# A minibinder against a bacterial hemerythrin-like domain-containing protein

The target is a bacterial hemerythrin-like domain-containing protein.

Target sequence: MTVITFDDNLITGNKTIDEQHKELIDRIQQFVSACESEDARVKAIKMLDYLDEYTEFHFKEEEKLQKDVGYPGLEEHIKKHEEFRHTVKVLYDYLDENEGPDEKFMEQVKINVIDWLFGHIKTFDRSVAEYINIYDNPDRL

Starting binder: MSEEEKLEIEISEKEVMLGRMMAMLYVLIVKIKPSKELDEKIKEARELIDLMDNFLEDGGKTISFDEIKEKFEEFKESYKKFMRNN

Modelled complex:
Amino acid sequence: MTVITFDDNLITGNKTIDEQHKELIDRIQQFVSACESEDARVKAIKMLDYLDEYTEFHFKEEEKLQKDVGYPGLEEHIKKHEEFRHTVKVLYDYLDENEGPDEKFMEQVKINVIDWLFGHIKTFDRSVAEYINIYDNPDRL
Amino acid sequence: MSEEEKLEIEISEKEVMLGRMMAMLYVLIVKIKPSKELDEKIKEARELIDLMDNFLEDGGKTISFDEIKEKFEEFKESYKKFMRNN
């Protein structure tokens, strides 16, 4: 059973961002658990819907935050979010075209969902959180 | 700890440091008022951010973390010197 742990390097220091990241990671864990379960195809599709719903909410909230604070990297962040939307579409297509999640599918989930998200949080989302903190406390420069 | 786990920790720490550097560059971009001379500083900052994105995409195959950090420190010194003279 694959267990996804929330490590300290995923904490950005912005409470709203961190709370949403914790929910997102929890939904990824539920998706992975569904992929490893009995009747995995049906359960994986349901959990992918559940994950996708929250990622759309999170992306909209994050882009709104970036717009509200004047974060100059908003355009790049939107492009990263479009990359993830493409990944989700590829996963749906795979589940529609195959009998269920297999080892190849799970490798793609690890690379394009889990590893991608952790890198995104640690760098791009951290940049937003740190930008807000520095802007409010300019002496930190 | 395995060598693989050690490498993962090192990469994770570099990712965090890049995020902090990226934030600092974006703050400097916002603080620089448009002028022809300052437009070049903004361009330099954005190019450095692009290098950070490249590092994250290919794991340092095209540019290393150390190269990015050196360019970041050079940029900070250049910015401070420019701001003292203006």

All structures and binding effects here are inferred by computation, and none is measured.

## The first helix and the loop after it

The P34K variant shows reduced predicted binding relative to the starting design, which remains the baseline. Neither proline nor lysine at this binder loop position holds a contact with the target, so contacts do not explain the loss.

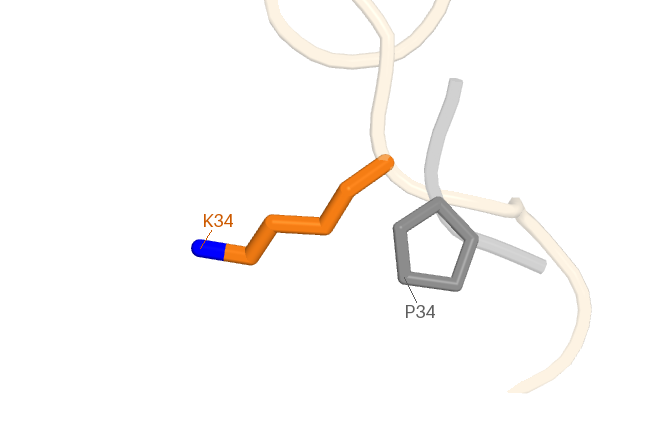
P34K, with the old side chain gray and the new one orange; target residues, blue in close-ups, are too distant to appear. Here and below, any dashes link polar atoms that lie close in one sampled model; a bond that most other predictions lack is treated as absent in the text.

For V16N with G19S, modelled binding is far weaker than the baseline's. In the binder's first helix, Val16 rests against target Asn9 and Arg126, while Gly19 grazes target Lys122, Thr123, Arg126 and Ser127. The variant cannot be placed reliably, perhaps because asparagine gives up nonpolar packing or serine crowds a close approach.

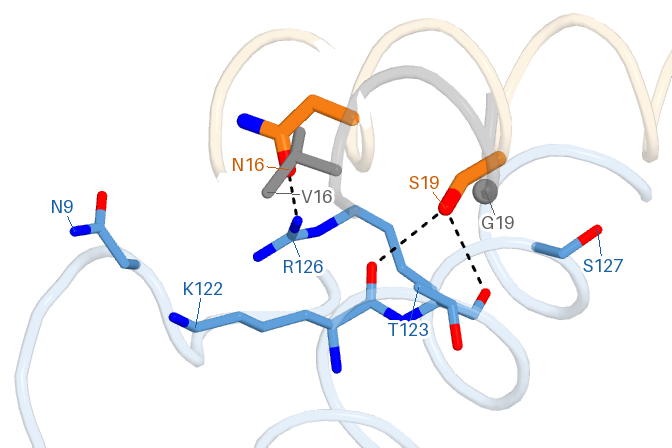
G19S and V16N beside target Asn9, Lys122, Thr123, Arg126 and Ser127.

Binding after S12K with G19W is predicted to fall sharply. Binder Ser12 hydrogen-bonds to target Asn9 and Lys122 in the baseline, but the variant has no dependable pose. Lysine could repel target Lys122, and tryptophan probably cannot fit where glycine sits; their effects are not separated.

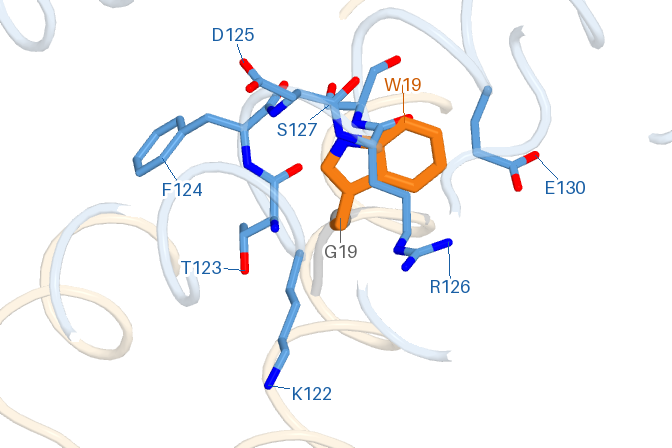
G19W laid onto the earlier pose, with target Lys122 through Ser127 and Glu130.

## The second helix

Checked in silico, R46H looks like a wash and is not kept. Binder Arg46 only brushes target Pro72, and histidine makes no lasting contact. Binder Lys31 also leaves target Leu141, apparently at little cost.

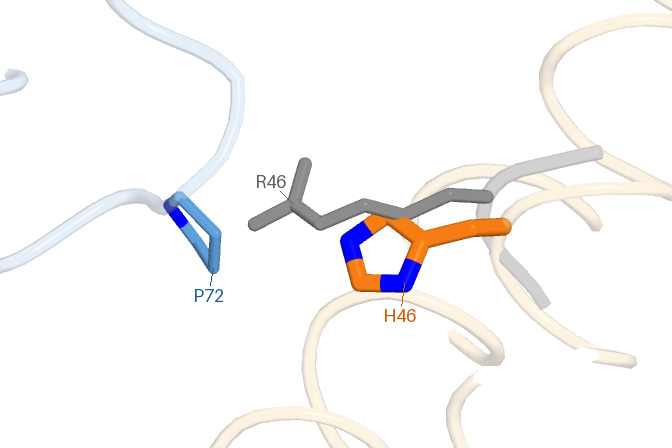
R46H near target Pro72.

The predicted effect of D53M on binding is strongly favorable, and this variant becomes the baseline. Binder Asp53 forms a salt bridge with target Lys80 and touches Phe124, but lies near the target's acidic Glu76. Methionine gives up the bridge and packs against both Glu76 and Phe124. Relief of repulsion and added nonpolar contact plausibly outweigh that loss. Elsewhere, binder Lys31 moves from target Leu141 to Tyr135.

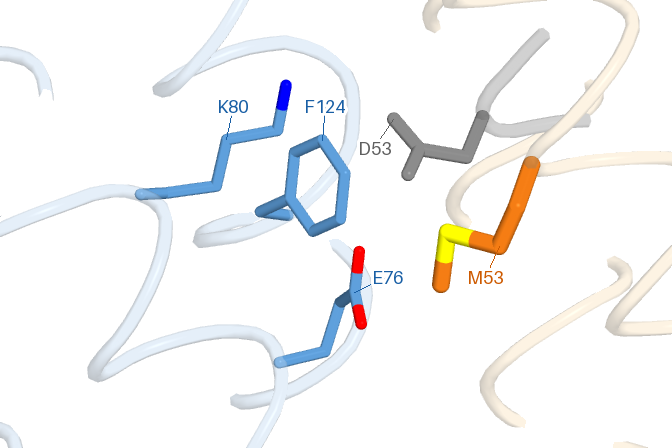
D53M with target Glu76, Lys80 and Phe124.

## The face toward target Thr123

There is reason to expect that E15T with L28N makes binding much weaker. Binder Glu15 lies against target Thr123, whereas binder Leu28 has no stable contact in this baseline. The variant's placement is uncertain. Threonine may be too short to keep the contact, and both new residues tend to favor helices less.

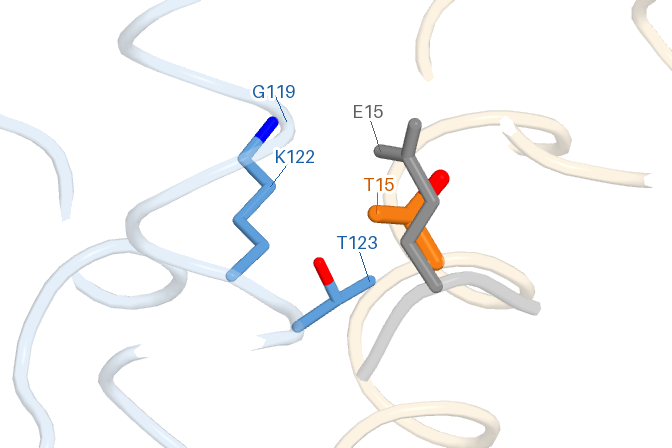
E15T with target Gly119, Lys122 and Thr123.

The M22W variant shows greatly reduced binding in the model. Binder Met22 fits against target Thr123 and Ser127, while tryptophan only skims Ser127. The binder shifts, its Ser12 loses its hydrogen bonds, and its N-terminus meets the target's. The rigid ring seems too bulky for this site.

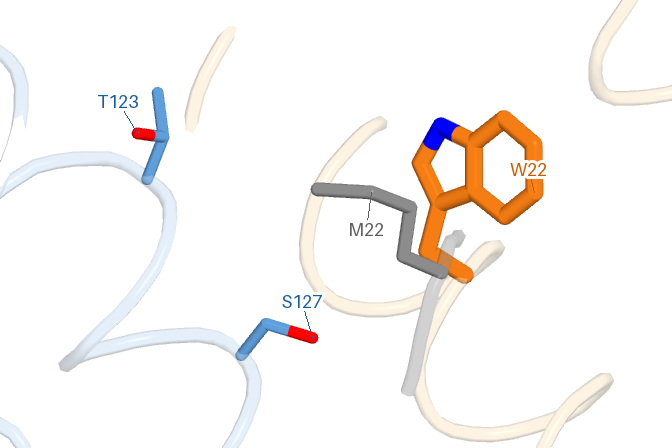
M22W with target Thr123 and Ser127.

## The loops and third helix

For T62V with K76M, computed binding is stronger than the baseline's, and both changes carry forward. Binder position 62 is in a loop and 76 in the third helix, and neither engages the target before or after. The contacts leave the gain unexplained, and neither change can be credited alone.

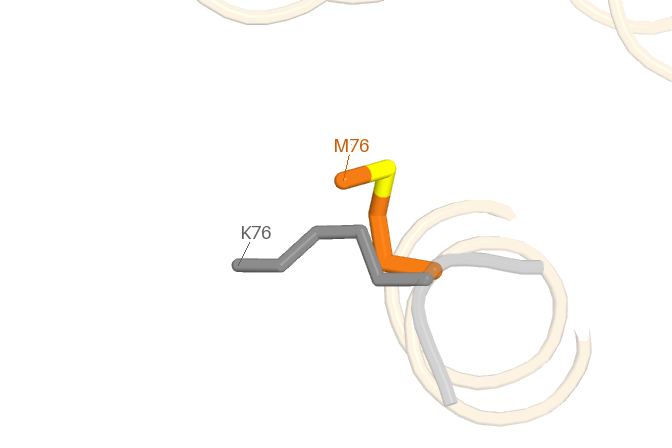
K76M, with no target residue near enough to draw.

Binding after P34K on this new baseline is predicted to be much reduced. The loop position again stays clear of the target, although binder Met22 loses its packing against target Ser127. Proline may shape the loop in a way that positions the first helix.

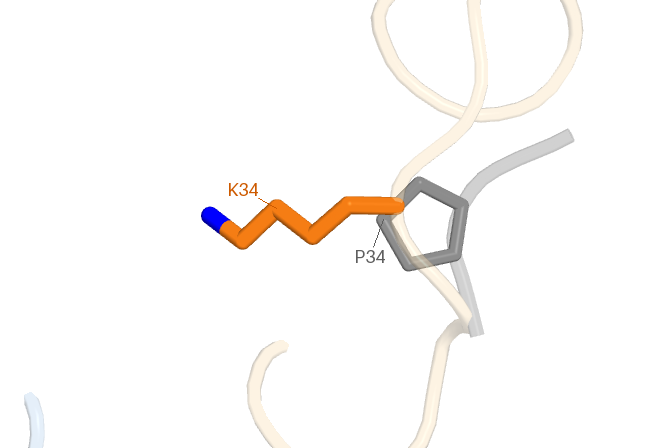
P34K, with no target residue within drawing range.

## Along the first two helices

Checked in silico, the combination of E15S, M22A, A23G and K31L looks like a major downgrade. The shortened binder residues 15 and 22 keep only glancing contacts. Binder Gly23 retains a backbone hydrogen bond to target Ser127 but lacks alanine's packing against Ser127, Glu130 and Tyr131. Binder Leu31 loses lysine's hydrogen bond to the backbone of target Tyr135, and the salt bridge from binder Arg20 to target Glu130 also goes. The damage probably reflects thinner contact along the whole helix.

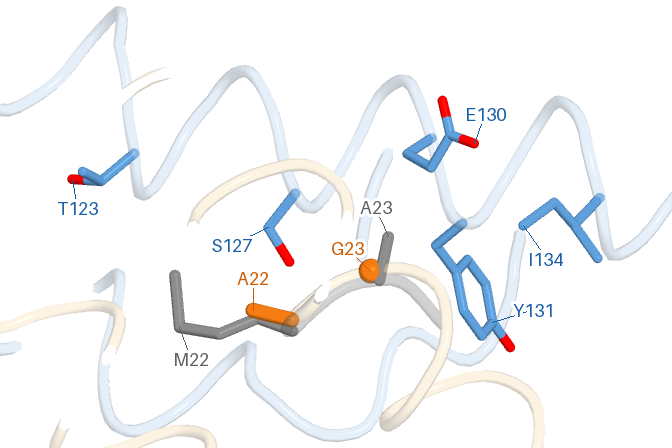
A23G and M22A with target Thr123, Ser127, Glu130, Tyr131 and Ile134.

The joint effect of E13D, V16L, Y26F and L56A on predicted binding is severely detrimental. Binder Phe26 keeps tyrosine's contacts with target Tyr71, Pro72, Gly73 and Tyr131. However, binder positions 13 and 16 lose touch with target Asn9, and binder Ala56 no longer reaches target Phe124. The pose shifts and binder Ser12 loses its hydrogen bonds, with no single change identifiable as the cause.

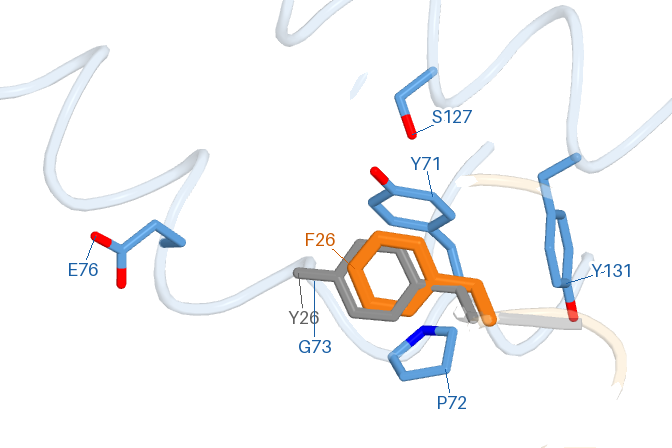
Y26F with target Tyr71, Pro72, Gly73, Glu76, Ser127 and Tyr131.

There is reason to expect that M22Y weakens binding. Tyrosine meets target Phe124 in place of Thr123 and Ser127, and binder Glu57 loses its salt bridge to target Lys80. As with tryptophan, a ring seems to fit less well than flexible methionine.

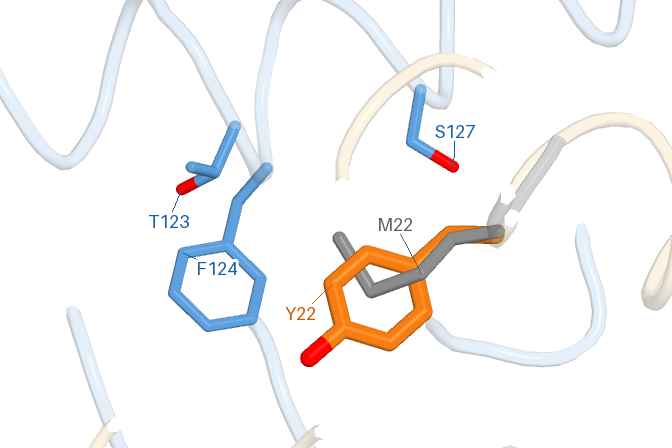
M22Y with target Thr123, Phe124 and Ser127.

The E57D variant shows essentially unchanged predicted binding, so the baseline keeps glutamate. The shorter acid in the binder's second helix still pairs with target Lys80 and no longer sits close to target Glu83, suggesting that this repulsion costs little.

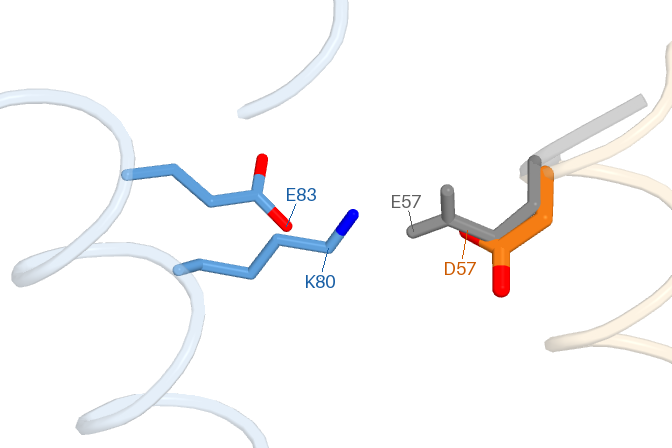
E57D with target Lys80 and Glu83.

For E13N with P34K, modelled binding is far weaker than the baseline's. Binder Asn13 turns a faint contact with target Asn9 into a hydrogen bond, and binder Lys34 still has no partner. Binder Met22 loses target Ser127, and binder Lys31 loses its hydrogen bond to target Tyr135. P34K alone does similar harm, so it may account for the result.

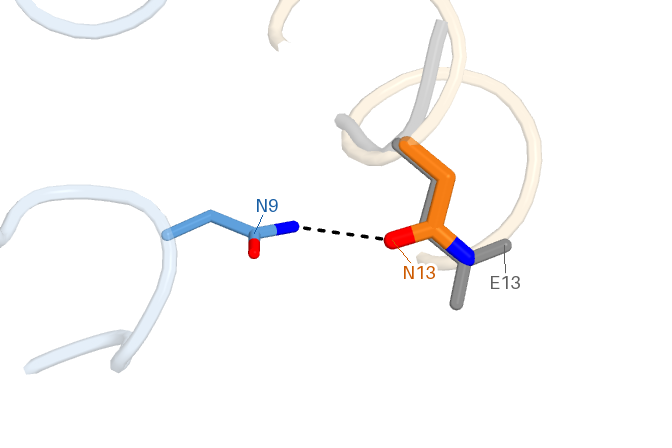
E13N beside target Asn9.

Binding after V16Y, G19R, V27W and M53K is expected to drop steeply. No reliable pose remains to compare with the baseline, where binder Val27 nestles against target Tyr131 and Ile134. Larger side chains at binder positions 16, 19 and 27 could hold the helix off the target, while binder Lys53 brings a charge to the site beside target Phe124 and Lys80.

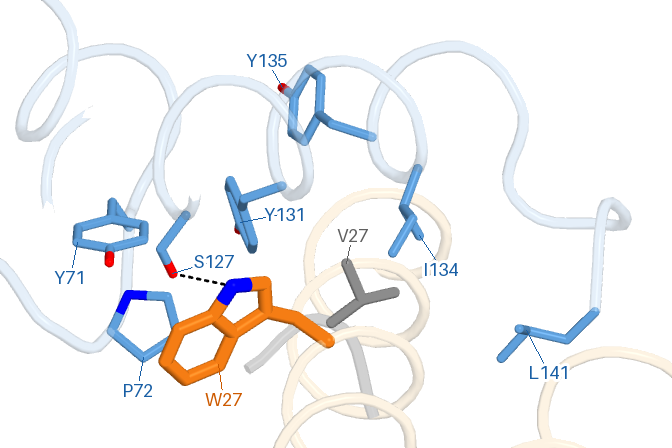
V27W with target residues including Tyr131, Ile134, Tyr135 and Leu141.

Checked in silico, Y26I looks like a large step down. Binder Tyr26 spans the target's Tyr71, Pro72 and Gly73 loop and its helical Tyr131, and with isoleucine the binder has no convincing placement. A short, branched side chain probably cannot cover the same surface as a flat ring.

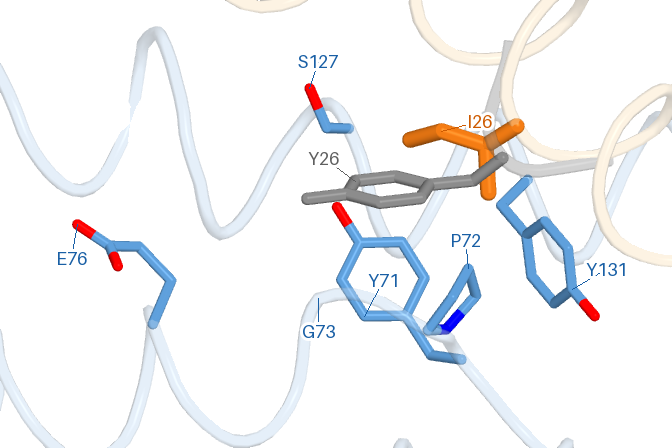
Y26I with target Tyr71, Pro72, Gly73, Glu76, Ser127 and Tyr131.

## Around target Lys122

The computed effect of K14H, E15Q, K41L and F75Y together is favorable, and all four join the baseline. Only binder position 15 contacts the target directly: glutamate leans on Thr123, whereas glutamine lies against Lys122 and makes a backbone hydrogen bond to Thr123. Binder Ser12, Leu18 and Arg20 gain contacts with target Asp7, Thr123 and Leu141, respectively, while binder Met22 loses target Thr123 and binder Val30 loses target Tyr131. The helix may settle better, but glutamine's share of the gain is not isolated.

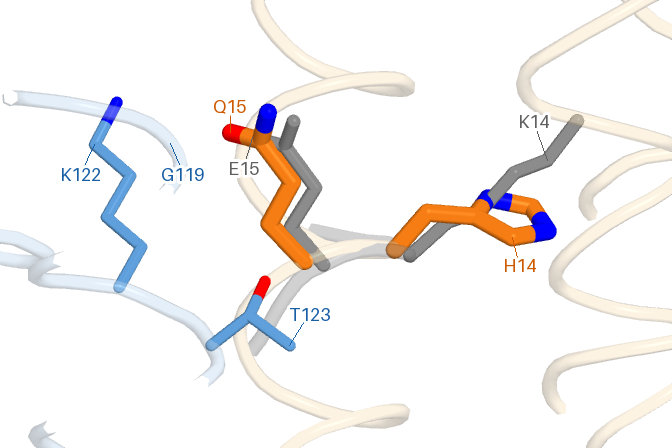
E15Q and K14H with target Gly119, Lys122 and Thr123.

There is reason to expect that Q15L makes binding far weaker. Binder Gln15's contacts with target Lys122 and Thr123 give way to an unresolved pose. Leucine is shorter and lacks a polar tip, which may suit this polar patch poorly.

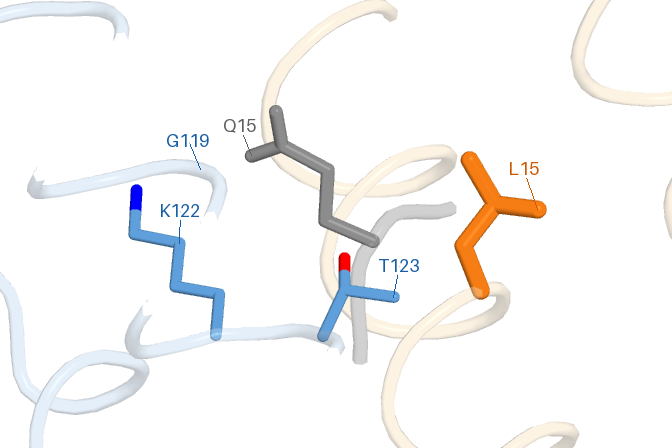
Q15L laid onto the earlier pose, with target Gly119, Lys122 and Thr123.

## The whole interface

The best design carries K14H, E15Q, K41L, D53M, T62V, F75Y and K76M. It is predicted to bind far better than the start, with a confidently modelled interface.

Final binder: MSEEEKLEIEISEHQVMLGRMMAMLYVLIVKIKPSKELDELIKEARELIDLMMNFLEDGGKVISFDEIKEKFEEYMESYKKFMRNN

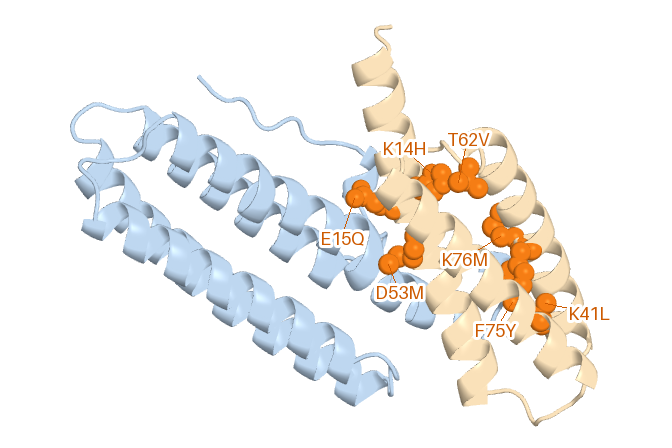
The final complex, with the target pale blue, the binder pale orange and side chains that differ from the start as orange spheres.

The predictions favor a first helix lying close along the target from Lys122 to Tyr135. At one end, the binder offers Ser12 for hydrogen bonds, a long polar residue at 15 and compact Val16. The middle favors flexible Met22, an aromatic ring at 26 and, judging from combined changes, small Gly19 and Ala23. Binder Arg20 pairs with target Glu130. Further along, binder Val27 and Val30 cover target Tyr135, and binder Lys31 pairs with target Asp136.

At binder position 53, methionine is strongly favored over aspartate, although the second helix's contacts do not persist in the final model. There the third helix contributes: binder Tyr79, Lys80 and Met83 cover the target's Pro138 and Leu141 region, and binder Arg84 pairs with target Asp139. No variant tests these third-helix positions.

In the binder, the predictions argue against bulky rings at 22, isoleucine at 26, leucine at 15 and lysine in place of Pro34, and less directly against enlarging Gly19. Positions away from the target also deserve attention, since changes there move predicted binding in both directions.